A histidine on a helix, with a lysine beside it and an aspartate close by, marked the binding site on the CZB domain-containing protein from Sulfurimonas. The binder was an antibody Fv, examined as a ranked series of variants. All structures and outcomes here were predicted by a model, not measured by experiment.

Target sequence: MGIQNRLFTTLVKVDHILFKSNAYSTVLNEDASKEFPDHKHCRMGQWYLGIGQERFGNTTAFKKMDAPHATVHDSVAKNMVFVKEHSVLKADHPKIIVENFKKMEDASMELFKDLDRMIKEYDETR

Starting Fv: VH: QVQLVQSGAEVKKPGASVKVSCKAFGYTSTRSDIHWVRQAPGQGLEWVGWILIDSSNTNYAQKFQGRVTMTRDTSISTAYMELSRLRSDDTAVYYCARQRSGYLGEIIWGQGTMVTVSS VL: DIQMTQSPSSVSASVGDRVTIACRASESVIATLNWYQQRPGKAPQLLIYAADNLRSGVPSRFSGSGSGTDFTLTINSLQPEDFATYYCQQYHDDPYTFGGGTKLEIK

Binder residues carry H: for the heavy chain or L: for the light chain, while target residues, such as that histidine, H41, have no prefix. Numbering is sequential along each chain and follows no antibody scheme. Each round was built on and compared with the reference, the best design up to then.

## Round 1

Together, H:L104→K and L:Y49→F were predicted to destabilize the complex. The CDR-H3 leucine had rested against D74 and A77, and the framework tyrosine against V81. The variant could not be placed reliably, so its contacts were unknown. Burying a lysine's charge may have been costly, but the missing tyrosine hydroxyl could also have mattered.

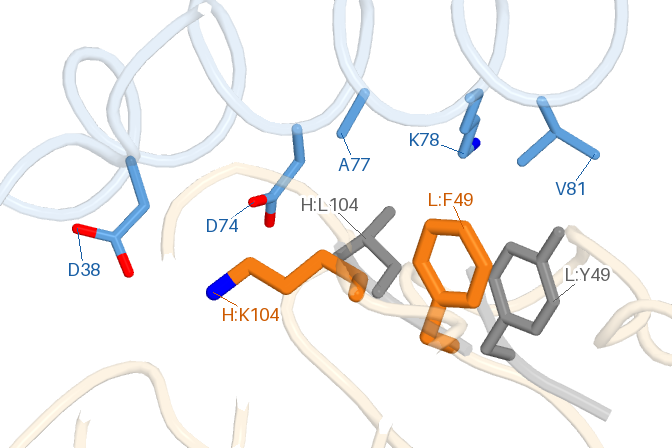
H:L104→K and L:Y49→F near D74, A77, K78 and V81, with old side chains gray, new ones orange and target residues blue. Throughout, dashed lines are the polar contacts of just the one model drawn; the text follows the consensus of the predictions, so the two can differ.

## Round 2

With H:S101→D in CDR-H3, predicted affinity decreased. The serine had hydrogen-bonded to both the side chain and backbone of D38 while touching H41. No dependable binding geometry emerged for the aspartate, but repulsion between its carboxylate and that of D38 was a likely cause.

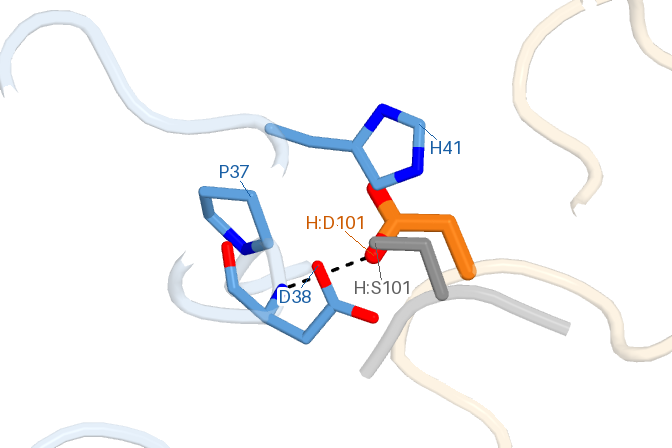
H:S101→D beside P37, D38 and H41.

## Round 3

Combining H:L52→F with L:Y49→W decreased predicted affinity. The CDR-H2 leucine had lain against K40 and H41, and the tyrosine against V81. Both replacements added bulk and may have crowded these surfaces, though the modelled complex was too uncertain to show it.

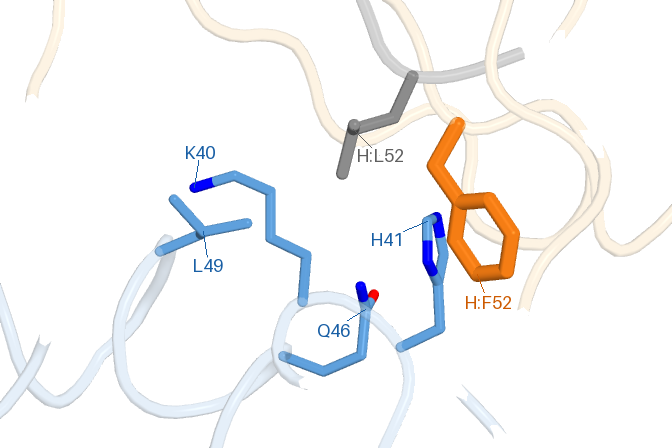
H:L52→F with K40, H41, Q46 and L49.

## Round 4

H:L104→K, now paired with L:I30→N, was predicted to destabilize the complex, and the binder's placement was unresolved. L:I30 in CDR-L1 had only grazed T71, whereas H:L104 had made firm contact with D74 and A77. Suspicion therefore fell on the lysine shared with round 1, although neither round isolated it.

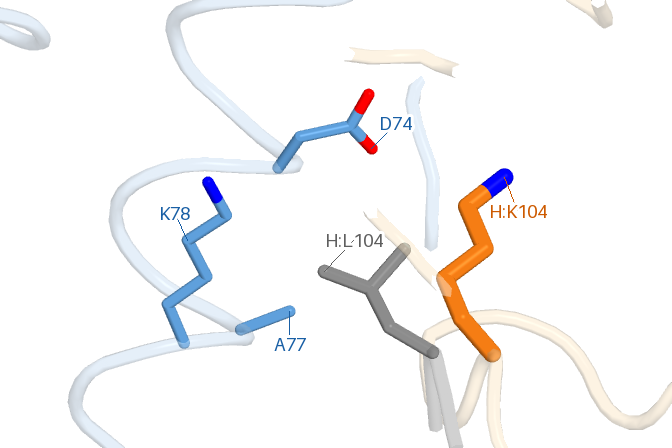
H:L104→K facing D74, A77 and K78.

## Round 5

Predicted affinity decreased with H:D33→E and H:W50→L. The CDR-H1 aspartate had formed a salt bridge with K40 and a hydrogen bond to H41, despite lying near the like-charged D38. The CDR-H2 tryptophan had covered K40 and L49. The new contacts could not be trusted, but a longer acid might have misaligned the polar bonds, and leucine offered less packing surface than an indole ring.

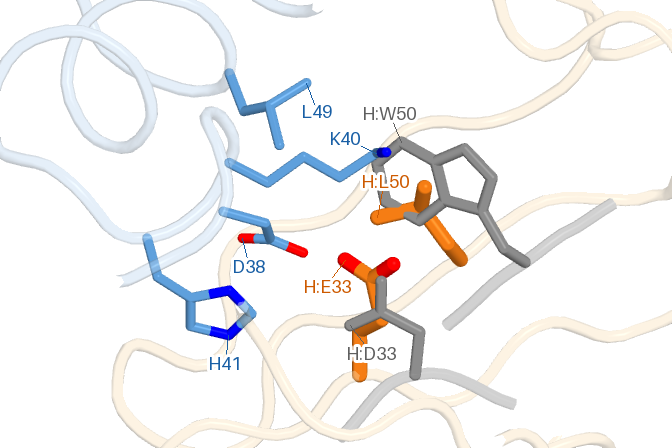
H:D33→E and H:W50→L around D38, K40, H41 and L49.

## Round 6

L:I30→P left predicted affinity essentially unchanged. The isoleucine's faint contact with T71 gave way to no persistent contact, and L:A50 stopped packing against K78. Neither interaction seemed to contribute much. The starting design remained the reference.

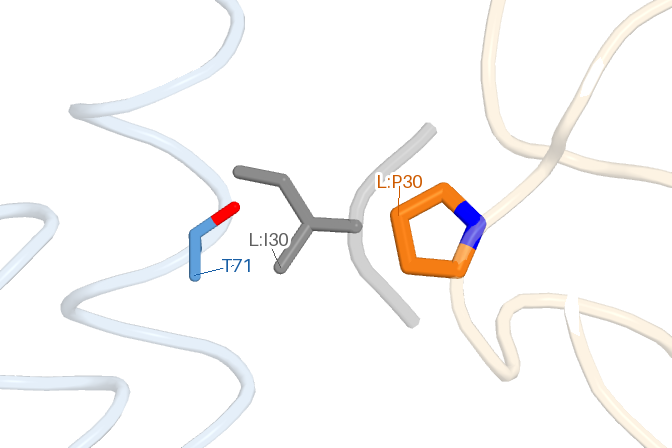
L:I30→P near T71.

## Round 7

L:A31→D in CDR-L1 was predicted to stabilize the complex. Alanine had scarcely reached K78, whereas aspartate formed a salt bridge with it, the likeliest source of the gain. Elsewhere, H:E106 paired with K84, H:L104 shifted its packing from D74 to K78, and the contacts of L:A50 with K78 and L:H92 with A67 disappeared. This variant became the reference.

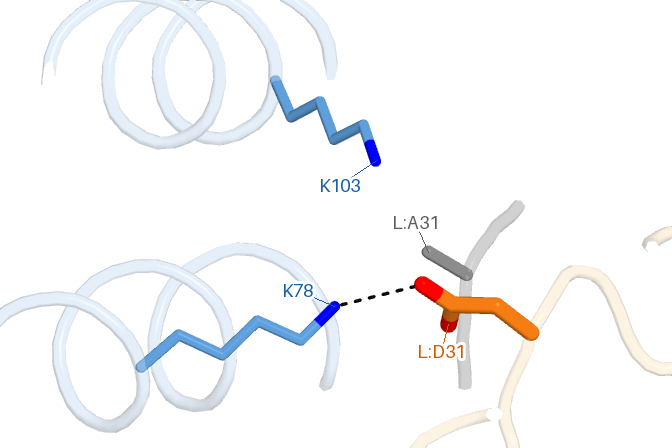
L:A31→D with the target's K78 and K103.

## Round 8

The pair H:R31→K and H:S101→G decreased predicted affinity. In CDR-H1, lysine packed against H41, where arginine had only brushed P37 and H41. Glycine, however, lost the serine's hydrogen bonds to D38 and its contact with H41, keeping just a faint touch on D38. Removing the hydroxyl probably cost more than the lysine returned.

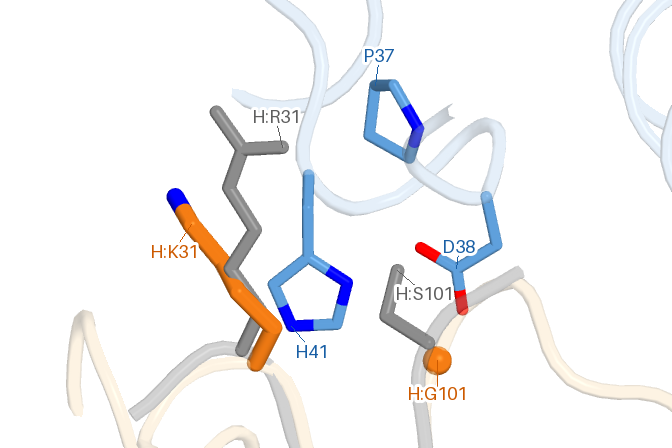
H:S101→G and H:R31→K beside P37, D38 and H41.

## Round 9

H:G102→Y with L:D93→E was predicted to destabilize the complex severely. The CDR-H3 glycine had skimmed F36, P37, D38 and A77, so there may have been no room for an aromatic ring. L:D93 in CDR-L3 had made no lasting contact, but with no reliable structure for the variant, its replacement could not be excluded as a cause.

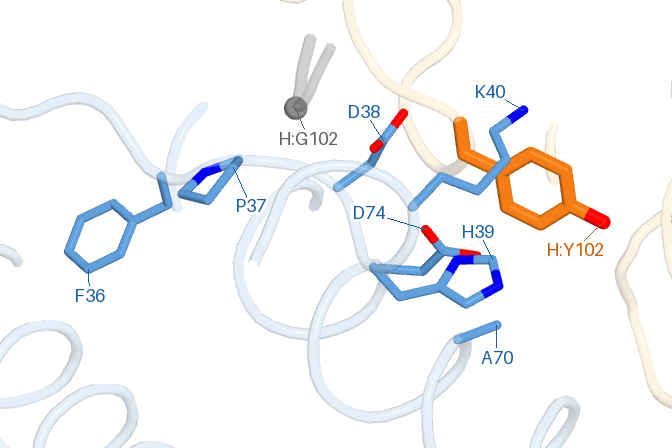
H:G102→Y, overlaid on the earlier design's pose, among F36, P37, D38, H39, K40, A70 and D74.

## Round 10

With L:D31→N and L:D93→E, predicted affinity decreased sharply, and the binding geometry was uncertain. Neutral asparagine could not preserve the salt bridge to K78. Yet the starting design had also lacked that bridge, and L:D93→E had now accompanied two large losses. Lengthening that acid may have mattered in a way the reference's contacts did not explain.

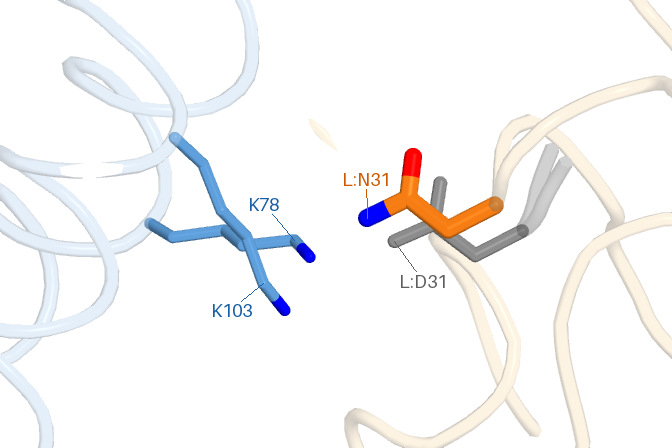
L:D31→N with the target's K78 and K103.

## Round 11

H:G105→Y and L:I30→N together increased predicted affinity. The CDR-H3 glycine had made no consistent contact, while tyrosine settled against V81, although the bridge from H:E106 to K84 was lost. Light-chain position 30 engaged the target neither before nor after. Covering the nonpolar valine was thus the more plausible explanation, though it was not tested alone. Both replacements entered the reference.

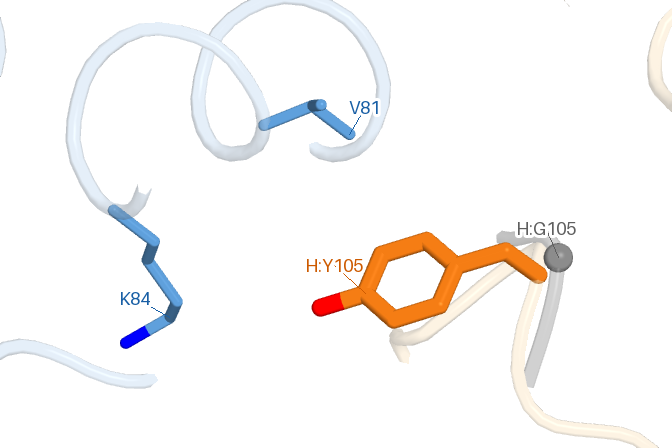
H:G105→Y next to V81 and K84.

## Round 12

H:D54→S with L:T32→R was predicted to stabilize the complex greatly. The CDR-L1 threonine had hardly met D74, but the longer, positive arginine formed a salt bridge with it and lay against A70. In CDR-H2, serine gave up the aspartate's hydrogen bond to H41, and H:L52 also lost contact with that histidine. In exchange, H:R31 packed against H41, H:S101 hydrogen-bonded to it, and H:Y103 gained a hydrogen bond to K84.

The new charge pair offered a ready explanation, but the rearrangement around H41 could also have helped. Both replacements were carried forward.

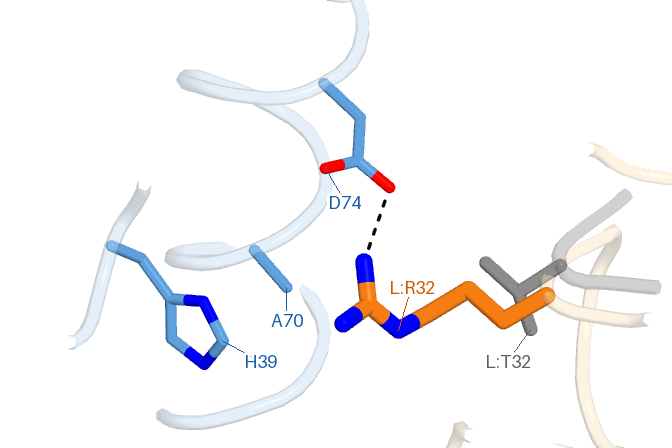
L:T32→R with H39, A70 and D74.

## Round 13

Predicted affinity decreased after H:Y103→R and L:D31→S. The CDR-H3 tyrosine had packed against and hydrogen-bonded to both E35 and K84. Arginine formed a salt bridge with E35 and still touched K84, but brought positive charge close to that lysine. A neutral, polar ring probably suited these opposite charges better. Serine also lost the aspartate's bridge to K78, while removing a negative charge near D74, so either replacement could have been responsible.

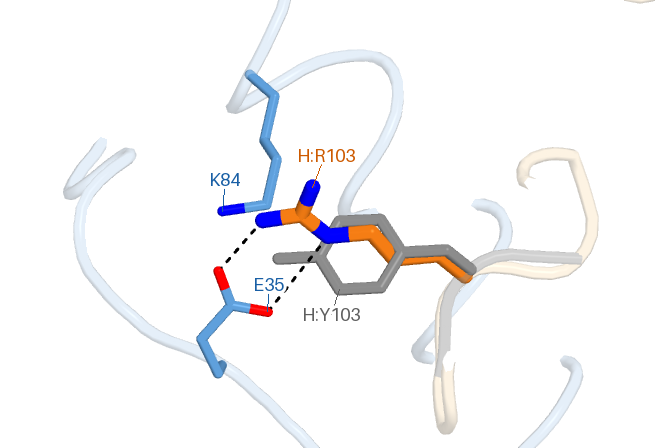
H:Y103→R with E35 and K84.

## Round 14

H:Y105→L and L:Y49→V were predicted to destabilize the complex. Leucine still packed against V81, but valine lost the framework tyrosine's slight contact with it. Hydrogen bonds from H:D33 to H41 and H:Y103 to K84 also vanished, though H:L52 regained H41 and L:D31 no longer sat close to D74. One or both rings may have helped position the surrounding loops.

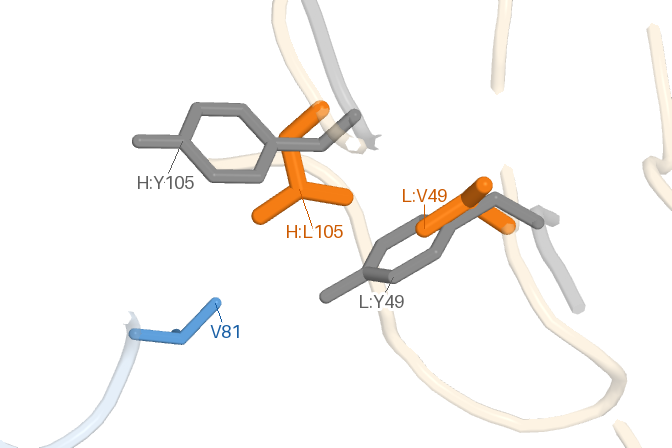
H:Y105→L and L:Y49→V around V81.

## Round 15

H:N57→L with H:L104→S brought a large decrease in predicted affinity. The new CDR-H2 leucine packed against the target's L49, where asparagine had only grazed Q46 and L49. Serine, meanwhile, lost the packing that H:L104 had made with D74, A77 and K78. H:Y103 let go of E35, and L:Y96 lost a hydrogen bond to K40, suggesting that H:L104 had supported contacts beyond its own.

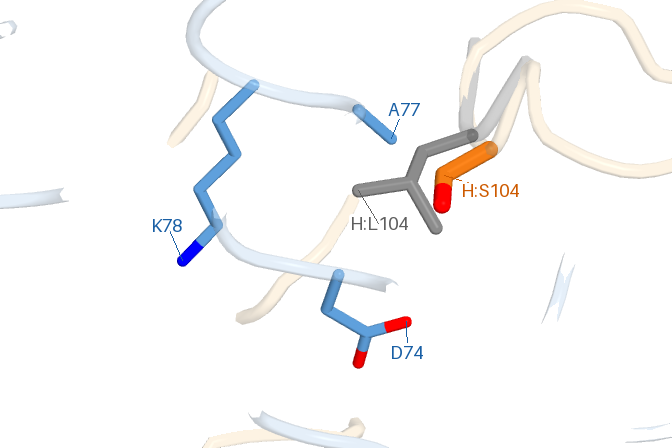
H:L104→S facing D74, A77 and K78.

## Round 16

H:N57→L, this time with H:L104→N, was predicted to destabilize the complex strongly. H:L57 again met the target's L49, while H:N104 only brushed D74. H:Y103 lost its packing against E35 and its hydrogen bond to K84, and L:R32 no longer lay against A70. Asparagine's similarity to leucine in size suggested that nonpolar character mattered at position 104, although H:N57→L could have contributed in both rounds.

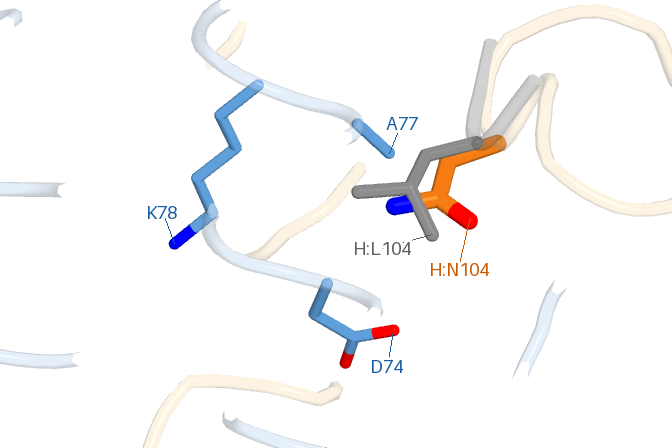
H:L104→N facing D74, A77 and K78.

## The final design

The best design was the reference set in round 12, with far higher predicted affinity than the start and a confidently modelled interface. It carried H:D54→S, H:G105→Y, L:I30→N, L:A31→D and L:T32→R.

Final Fv: VH: QVQLVQSGAEVKKPGASVKVSCKAFGYTSTRSDIHWVRQAPGQGLEWVGWILISSSNTNYAQKFQGRVTMTRDTSISTAYMELSRLRSDDTAVYYCARQRSGYLYEIIWGQGTMVTVSS VL: DIQMTQSPSSVSASVGDRVTIACRASESVNDRLNWYQQRPGKAPQLLIYAADNLRSGVPSRFSGSGSGTDFTLTINSLQPEDFATYYCQQYHDDPYTFGGGTKLEIK

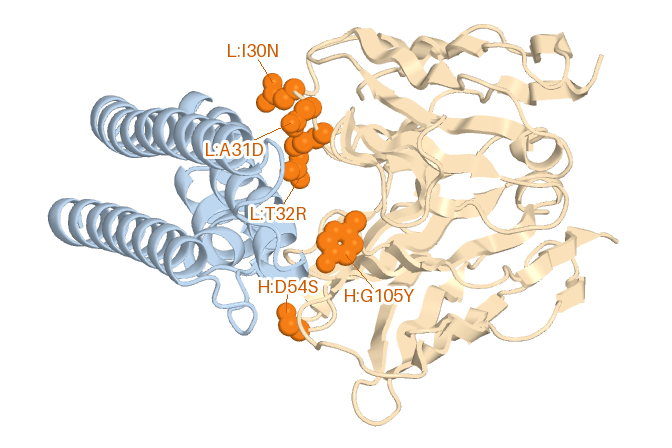
The final complex, with the target pale blue, the binder pale orange and side chains that differ from the start as orange spheres.

Along the target's helical stretch from A70 to K84, the predictions favored complementary charges beside nonpolar packing: an acid at L:31 for K78, arginine at L:32 for D74, leucine at H:104 against D74, A77 and K78, and an aromatic ring at H:105 over V81. Of these, only the acid's benefit was isolated.

Around H41, they favored a small hydroxyl at H:101 for D38 and H41, a short acid at H:33 for K40, and tryptophan at H:50 and leucine at H:52 against that lysine. Tyrosine at H:103 spanned E35 and K84. Salt bridges from H:R100 to E35 and L:D93 to K63, and the hydrogen bond from L:Y96 to K40, rounded out the interface.

The predictions disfavored an acid at H:101, next to D38. With less certainty, because the replacements came in pairs, they also disfavored glycine at H:101, added bulk at H:52 or H:102, positive charge at H:103, polar or charged side chains at H:104, glutamate at L:93 and the loss of tyrosine at L:49.